The target is a DUF2158 domain-containing protein from Aeromonas.

Target sequence: MGRRLGGRMKVGEAVKLKGGGPSMTILIVDEVSAECLWFTSDYQLQRATFPLAVLDLVKKEIPYTPPKPGLSRTL

Starting nanobody, numbered sequentially along the chain: EVQLVESGGGLVQAGGSLRLSCAASGRTSGIASMGWFRQAPGKERTFVARIYFSDGSTYYADSVKGRFTISRDNAKNTVYLQMNSLKPEDTAIYYCAAITRLPGFRQERYWGQGTQVTVSS

Here is the predicted structure of the unmutated complex.
């Protein structure tokens, strides 16, 4: 995807790889790429850089509601 | 703060090459990345290339992939942009940029004064 994500990918925000993976925190970000931090399950600090095109913002958890088949919501 | 000084711009024929340099000075310990942007006449400043200091990863605008290479002297806060197979469309003022880490999950960007690259056909 070539769409640029305005305003939402900021330093301190949580992101994950579009293909799946751990939640990561943005340390540095610009128009095309970001440096992210996360911890492994054994508490090792990891840092790597990624193109923004492979990242999604991690949405805050939604308060419990009963599951609705087939519904998705994008903010 | 951080000061950035670009060098290496000039006039070159299409198909030719140039190498730009950007030296950072001042409070350089917080620099997380350095890179290049360019601004052609009548257009907005656009991203060209970036290198991250933490892992050496590089990122390029699609229009320059395969032709431009960003690199860094690890012993210095200096980055280079090797520009090969230059086209008239690459004519622009090229600006060095640095991003620094700040406490509290903040960042700041610094710019150089720019260096002119002119590619004649």
């Amino acid at each position: 995807m070539g769409r640029r994500l305005g305003g939402r990918m900021k330093v301190g925000e949580a992101v994950k790889l579009k293909g799946g993976g751990p939640s990561m925190t943005i340390l540095i970000v610009d128009e095309v790429s970001a440096e992210c931090l996360w911890f492994t399950s054994d508490y090792q600090l990891q840092r790597a850089t990624f193109p923004l095109a492979v990242l999604d913002l991690v949405k805050k958890e939604i308060p419990y509601t009963p599951p609705k088949p087939g519904l998705s919501r994008t903010l | 703060e951080v000061q950035l000084v670009e060098s290496g711009g000039g006039l070159v024929q299409a198909g030719g090459s140039l190498r730009l340099s950007c030296a950072a000075s001042g409070r350089t310990s917080g620099i997380a990345s350095m890179g290049w942007f360019r601004q052609a006449p009548g257009k907005e400043r656009t991203f060209v290339a970036r290198i991250y200091f933490s892992d050496g990863s590089t990122y390029y605008a699609d229009s320059v992939k395969g032709r431009f290479t960003i690199s860094r002297d690890n012993a210095k806060n200096t980055v280079y942009l090797q520009m090969n197979s230059l086209k008239p469309e690459d004519t622009a003022i090229y600006y060095c940029a640095a991003i620094t880490r700040l406490p509290g999950f903040r960042q700041e960007r610094y710019w150089g004064q720019g260096t002119q690259v002119t590619v004649s056909s």

All structures and binding outcomes here are computed rather than measured.

The first candidate carries Y52Q and R101Y, and the predicted consequence for binding is a loss. In the starting binder, Tyr52 of CDR2 packs against the target's Ser33, Glu35 and Thr49 and hydrogen-bonds to Ser33 and the Ala34 backbone. Arg101 of CDR3 lies on the target's Ile28 and forms a salt bridge with Glu35. The mutant cannot be placed reliably, but giving up both the ring and the charge is a plausible cause.

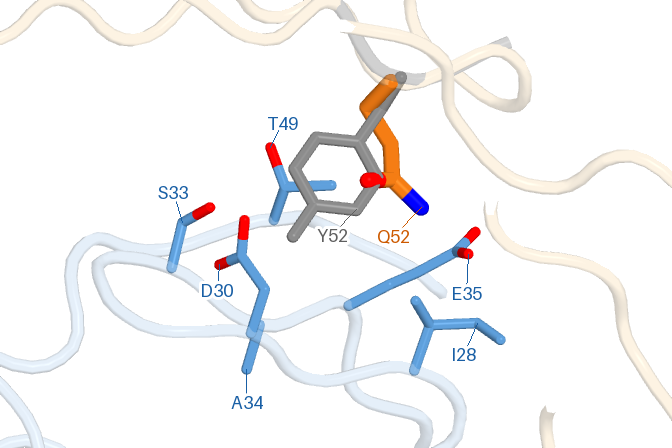
Y52Q overlaid on the earlier pose near the target's Ser33, Glu35 and Thr49, with the old side chain gray, the new one orange and target residues blue. Only one of the repeated predictions is pictured each time, with dashes for its possible hydrogen bonds; some don't hold up in repeat predictions, and the text doesn't count them.

Carrying S54D and D55N, the binder is predicted to bind less well than the starting design. Its Ser54 hydrogen-bonds to the target's Glu35, while Asp55 only grazes Ala48 and Thr49. The new pose is uncertain, though I suspect that shifting the carboxylate to position 54 brings it too near Glu35.

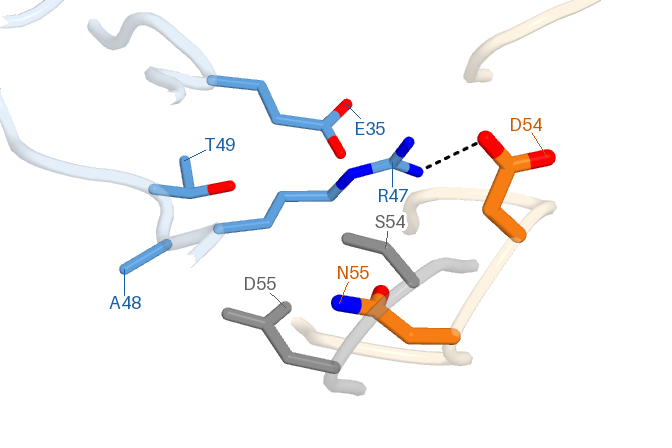
S54D and D55N beside the target's Glu35, Arg47, Ala48 and Thr49.

With S57R and T100I, predicted affinity goes down. Ser57 in CDR2 hydrogen-bonds to the target's Thr49, and Thr100 in CDR3 just brushes Ile28. No dependable pose emerges. A long arginine may be unable to reproduce serine's short-range bond, but the two mutations cannot be separated.

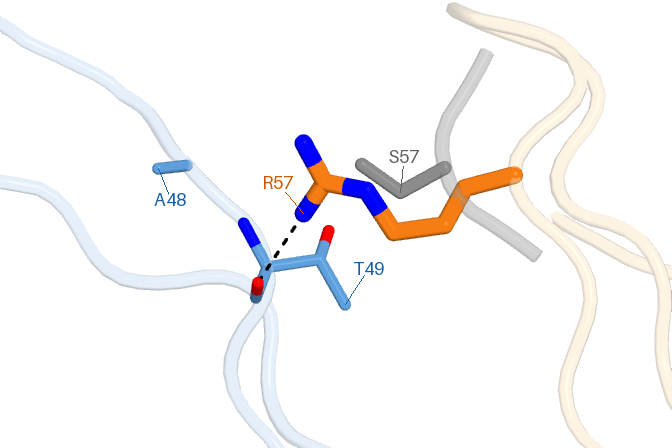
S57R next to the target's Ala48 and Thr49.

What S54K and I99H do is sharply reduce predicted binding. Lysine might in principle pair with the target's Glu35, but Arg47 is also nearby. In CDR3, the binder's Ile99 packs on the target's Ile28, a hydrophobic contact that a polar imidazole may serve poorly. Without a trustworthy pose, both explanations are conjecture.

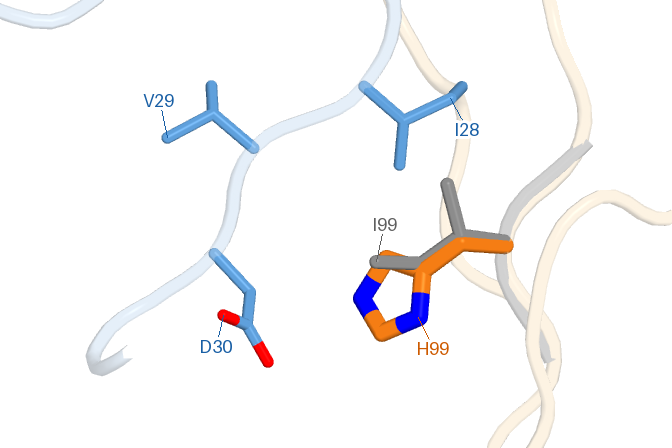
I99H overlaid on the earlier pose, by the target's Ile28, Val29 and Asp30.

Next come F105I and Q107F in CDR3, and the predicted result is a large loss. The binder's Phe105 covers the target's Val11 and Gly12, while Gln107 packs against Val11 and Val29 and hydrogen-bonds to the Val29 backbone. The mutant's placement is unresolved, but a phenyl ring cannot make that bond, which may be part of the cost.

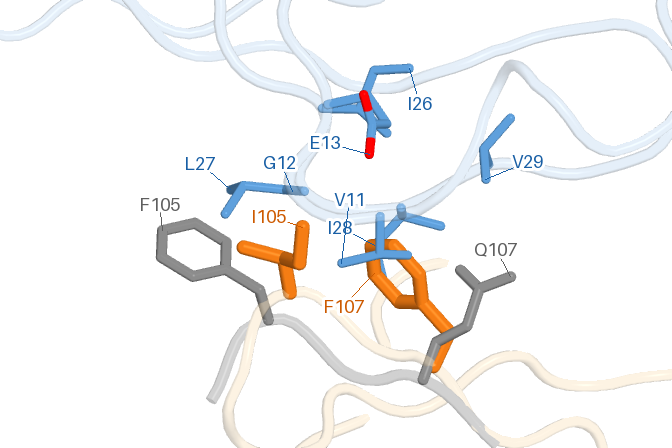
F105I and Q107F overlaid on the earlier pose, near the target's Val11, Gly12 and Val29.

Carrying D55L and F105L, the binder is essentially unchanged in predicted binding. Its Leu55 packs on the target's Arg47 and Ala48, where aspartate made little contact, while Leu105 keeps Gly12 but loses Val11. The binder's Ser54 also switches its hydrogen bond from Glu35 to Arg47. Gains and losses may cancel, and the starting design stays in place.

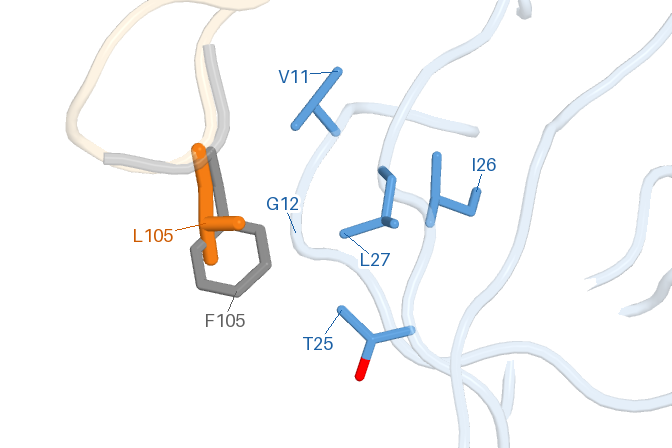
F105L beside the target's Val11, Gly12 and Leu27.

With D55F and R109S, the affinity prediction falls. Arg109 in CDR3 forms a salt bridge with the target's Glu31, which a short, neutral serine cannot replace. That seems a likely cost, although the pose is unreliable and the bulky ring at binder position 55 could contribute.

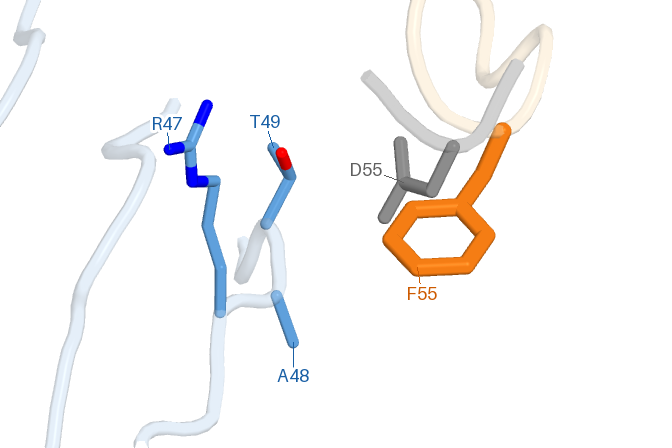
D55F near the target's Arg47, Ala48 and Thr49.

What D55G and Y59F do is boost predicted binding, and this candidate becomes the best design so far. In CDR2, Phe59 keeps tyrosine's packing on the target's Ser33, Thr49, Phe50 and Pro51 but loses the hydrogen bonds to Thr49 and the Phe50 backbone. The binder's Gly55 makes no lasting contact, and its Ser54 lets go of Glu35. These contacts do not explain the gain. Glycine may ease the loop's turn, but the lost bonds at least appear dispensable.

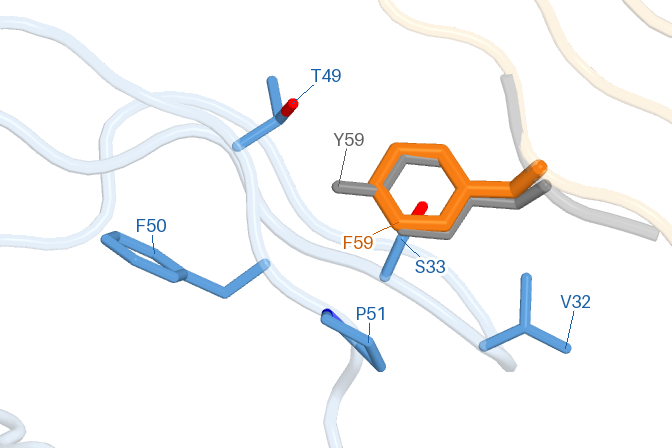
Y59F against the target's Ser33, Thr49, Phe50 and Pro51.

For R50T and T100F, added to that design, the predicted consequence is a gain, and both are kept. Arg50 in CDR2 packs on the target's Asp30 and forms a salt bridge with it, whereas threonine only skims Asp30 and Ser33. The binder's Phe100 is as marginal to Ile28 as the threonine it replaces. Again the contacts offer no clear reason. Perhaps the bridge did not repay the cost of stripping water from its charges.

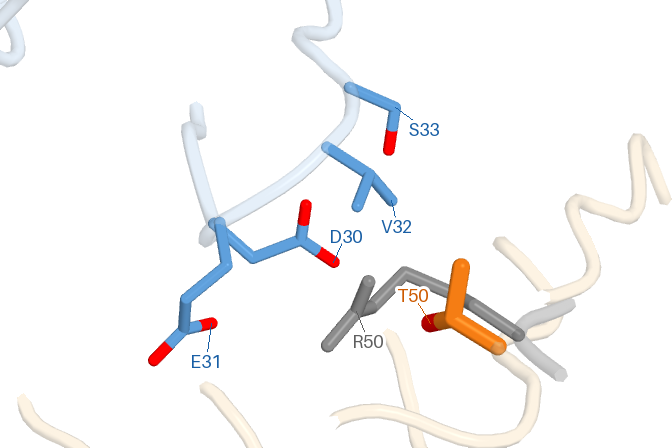
R50T near the target's Asp30 and Ser33.

Carrying F59H and I99M, the binder is predicted to improve on the best design so far, and replaces it. Its His59 preserves the packing from the target's Ser33 across to Pro51 and restores a hydrogen bond to Thr49. Met99 lies on Ile28, as isoleucine did. Elsewhere, the binder's Tyr52 stops packing on Ser33, and its Arg101 on Leu27. A compact polar ring and a flexible hydrophobic chain may each fit better, but neither can be credited alone.

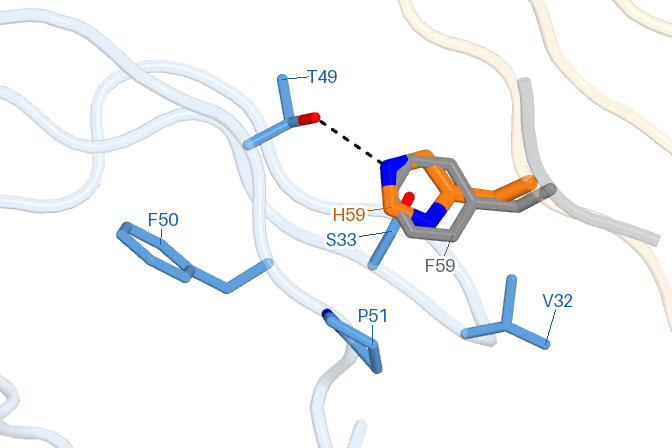
F59H among the target's Ser33, Thr49, Phe50 and Pro51.

With S54Q and M99F, predicted affinity drops steeply from that new level. The binder's Ser54 is by now only in light contact with the target's Glu35 and Arg47, while Met99 packs on Ile28. Both replacements are bulkier, so crowding is a reasonable guess, though there is no reliable pose to check it against.

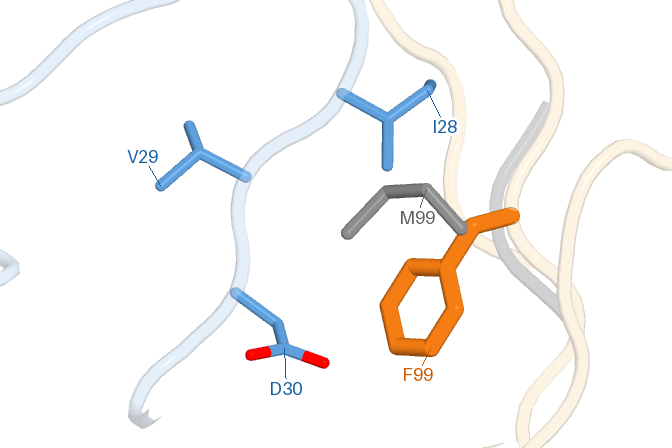
M99F overlaid on the earlier pose, by the target's Ile28, Val29 and Asp30.

What R106K and Q107T do is greatly weaken predicted binding. The binder's Lys106 grazes the target's Val11, just as arginine did. Thr107, however, loses glutamine's packing on Val11 and Val29 along with the backbone hydrogen bond, leaving only glancing contact with Val11, Leu27 and Ile28. The contacts point toward position 107, where threonine is probably too short to reach Val29.

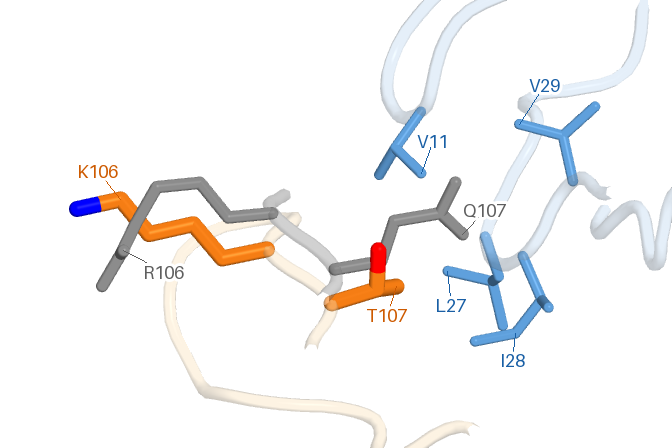
R106K and Q107T near the target's Val11, Leu27, Ile28 and Val29.

The candidate with S33L and R101E brings a large predicted loss. The binder's own Ser33, in CDR1, sits at the fringe of the target's Ile28. Glutamate at binder position 101 could pair with the target's Arg47, which lies close to the original arginine, but it would also turn the Glu35 salt bridge into a repulsion. The pose is undetermined; my inference is that Glu35 matters more.

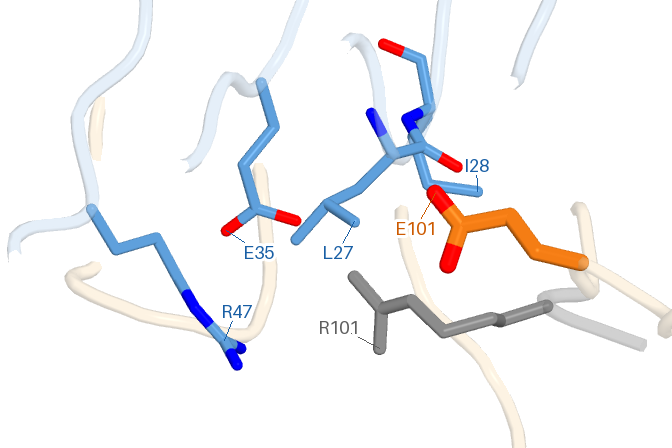
R101E overlaid on the earlier pose, among the target's Ile28, Glu35 and Arg47.

Carrying A32L and R101N, the binder is severely impaired in predicted binding relative to the best design so far. Ala32 in CDR1 already packs on the target's Ile28, so leucine may lack room. Asparagine has neither arginine's reach along Ile28 nor its charge for Glu35. Either could account for the result, and no convincing pose is found.

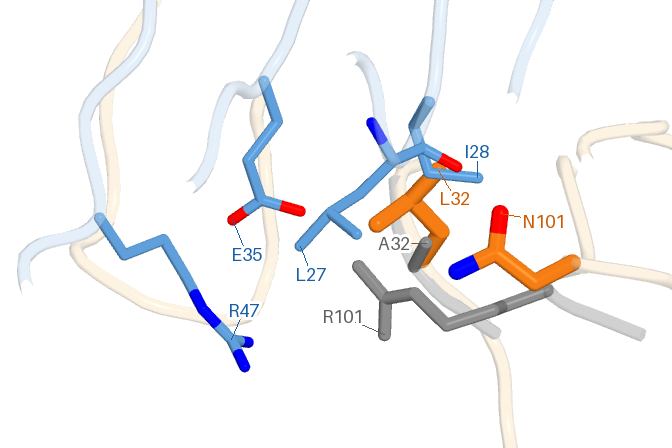
A32L and R101N overlaid on the earlier pose, near the target's Ile28, Glu35 and Arg47.

With Y52H and Q107F, computed affinity is far lower. In the best design so far, Tyr52 packs on the target's Ile28, Glu35 and Thr49 and hydrogen-bonds to Ser33, including its backbone. Histidine keeps a ring but may fall short of those partners, and Phe107 again cannot bond to the Val29 backbone. The mutant's own contacts remain uncertain.

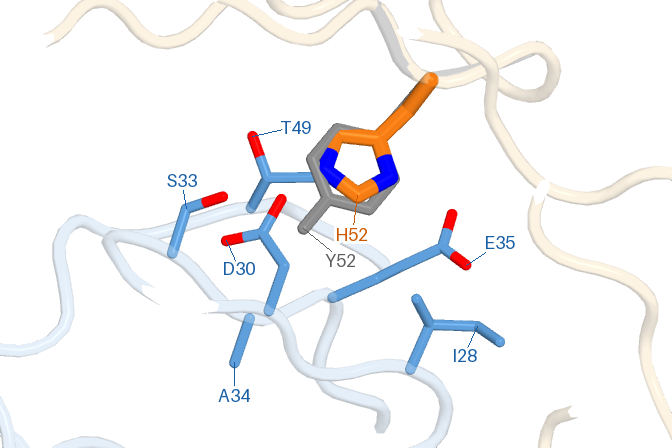
Y52H overlaid on the earlier pose, near the target's Ile28, Ser33, Glu35 and Thr49.

What Y52R and R101L do is cut predicted binding heavily. The binder loses its salt-bridging arginine at 101 and gains one at 52, also near the target's Glu35. No well-defined pose results. Presumably arginine cannot stand in for tyrosine's ring and hydroxyl, or leucine for the lost charge, or both.

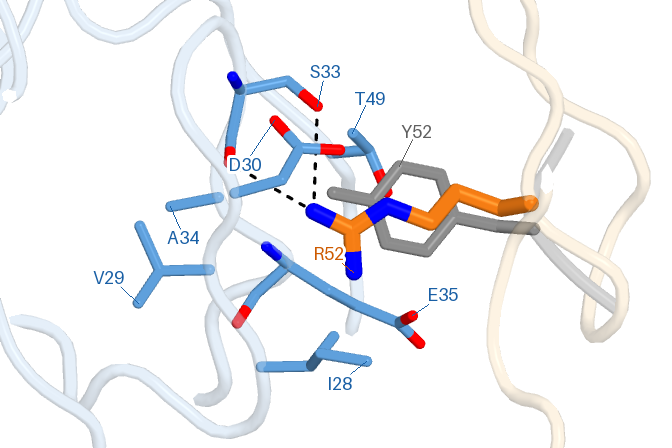
Y52R near the target's Ile28, Asp30, Ser33, Glu35 and Thr49.

The best design overall carries R50T, D55G, Y59H, I99M and T100F. It is predicted to bind far better than the starting nanobody, with a confidently modelled interface.

Final sequence: EVQLVESGGGLVQAGGSLRLSCAASGRTSGIASMGWFRQAPGKERTFVATIYFSGGSTHYADSVKGRFTISRDNAKNTVYLQMNSLKPEDTAIYYCAAMFRLPGFRQERYWGQGTQVTVSS

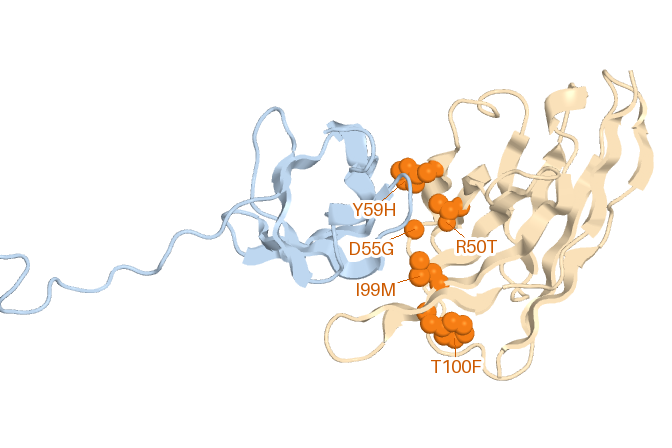
The final complex, with the target pale blue, the binder pale orange and side chains that differ from the start as orange spheres.

The predictions favor a binder that surrounds the target's Ile28 with Ala32, a nonaromatic hydrophobe such as Met99, the Tyr52 ring and the long chain of Arg101. Tyr52 also hydrogen-bonds to the target's Ser33, and Arg101 pairs with Glu35. Around the target's Thr49, Phe50 and Pro51, they favor a ring at binder position 59, with histidine in the best design, and a small hydrogen-bonding side chain at 57. The target's Val11 and Gly12 take a hydrophobic cover from Phe105, and the Val29 backbone suits a polar group with the reach of Gln107. Framework residues Phe37 and Phe47 pack on the target's Glu31–Val32 loop, where Arg109 adds a salt bridge to Glu31.

The predictions argue against replacing Tyr52, Arg101 or Gln107, enlarging Ser54, or putting a ring at 99, although every such mutation was tested alongside another. They do not require every polar contact, since the best design does without both the salt bridge to the target's Asp30 and the hydrogen bond from its own Ser54 to Glu35.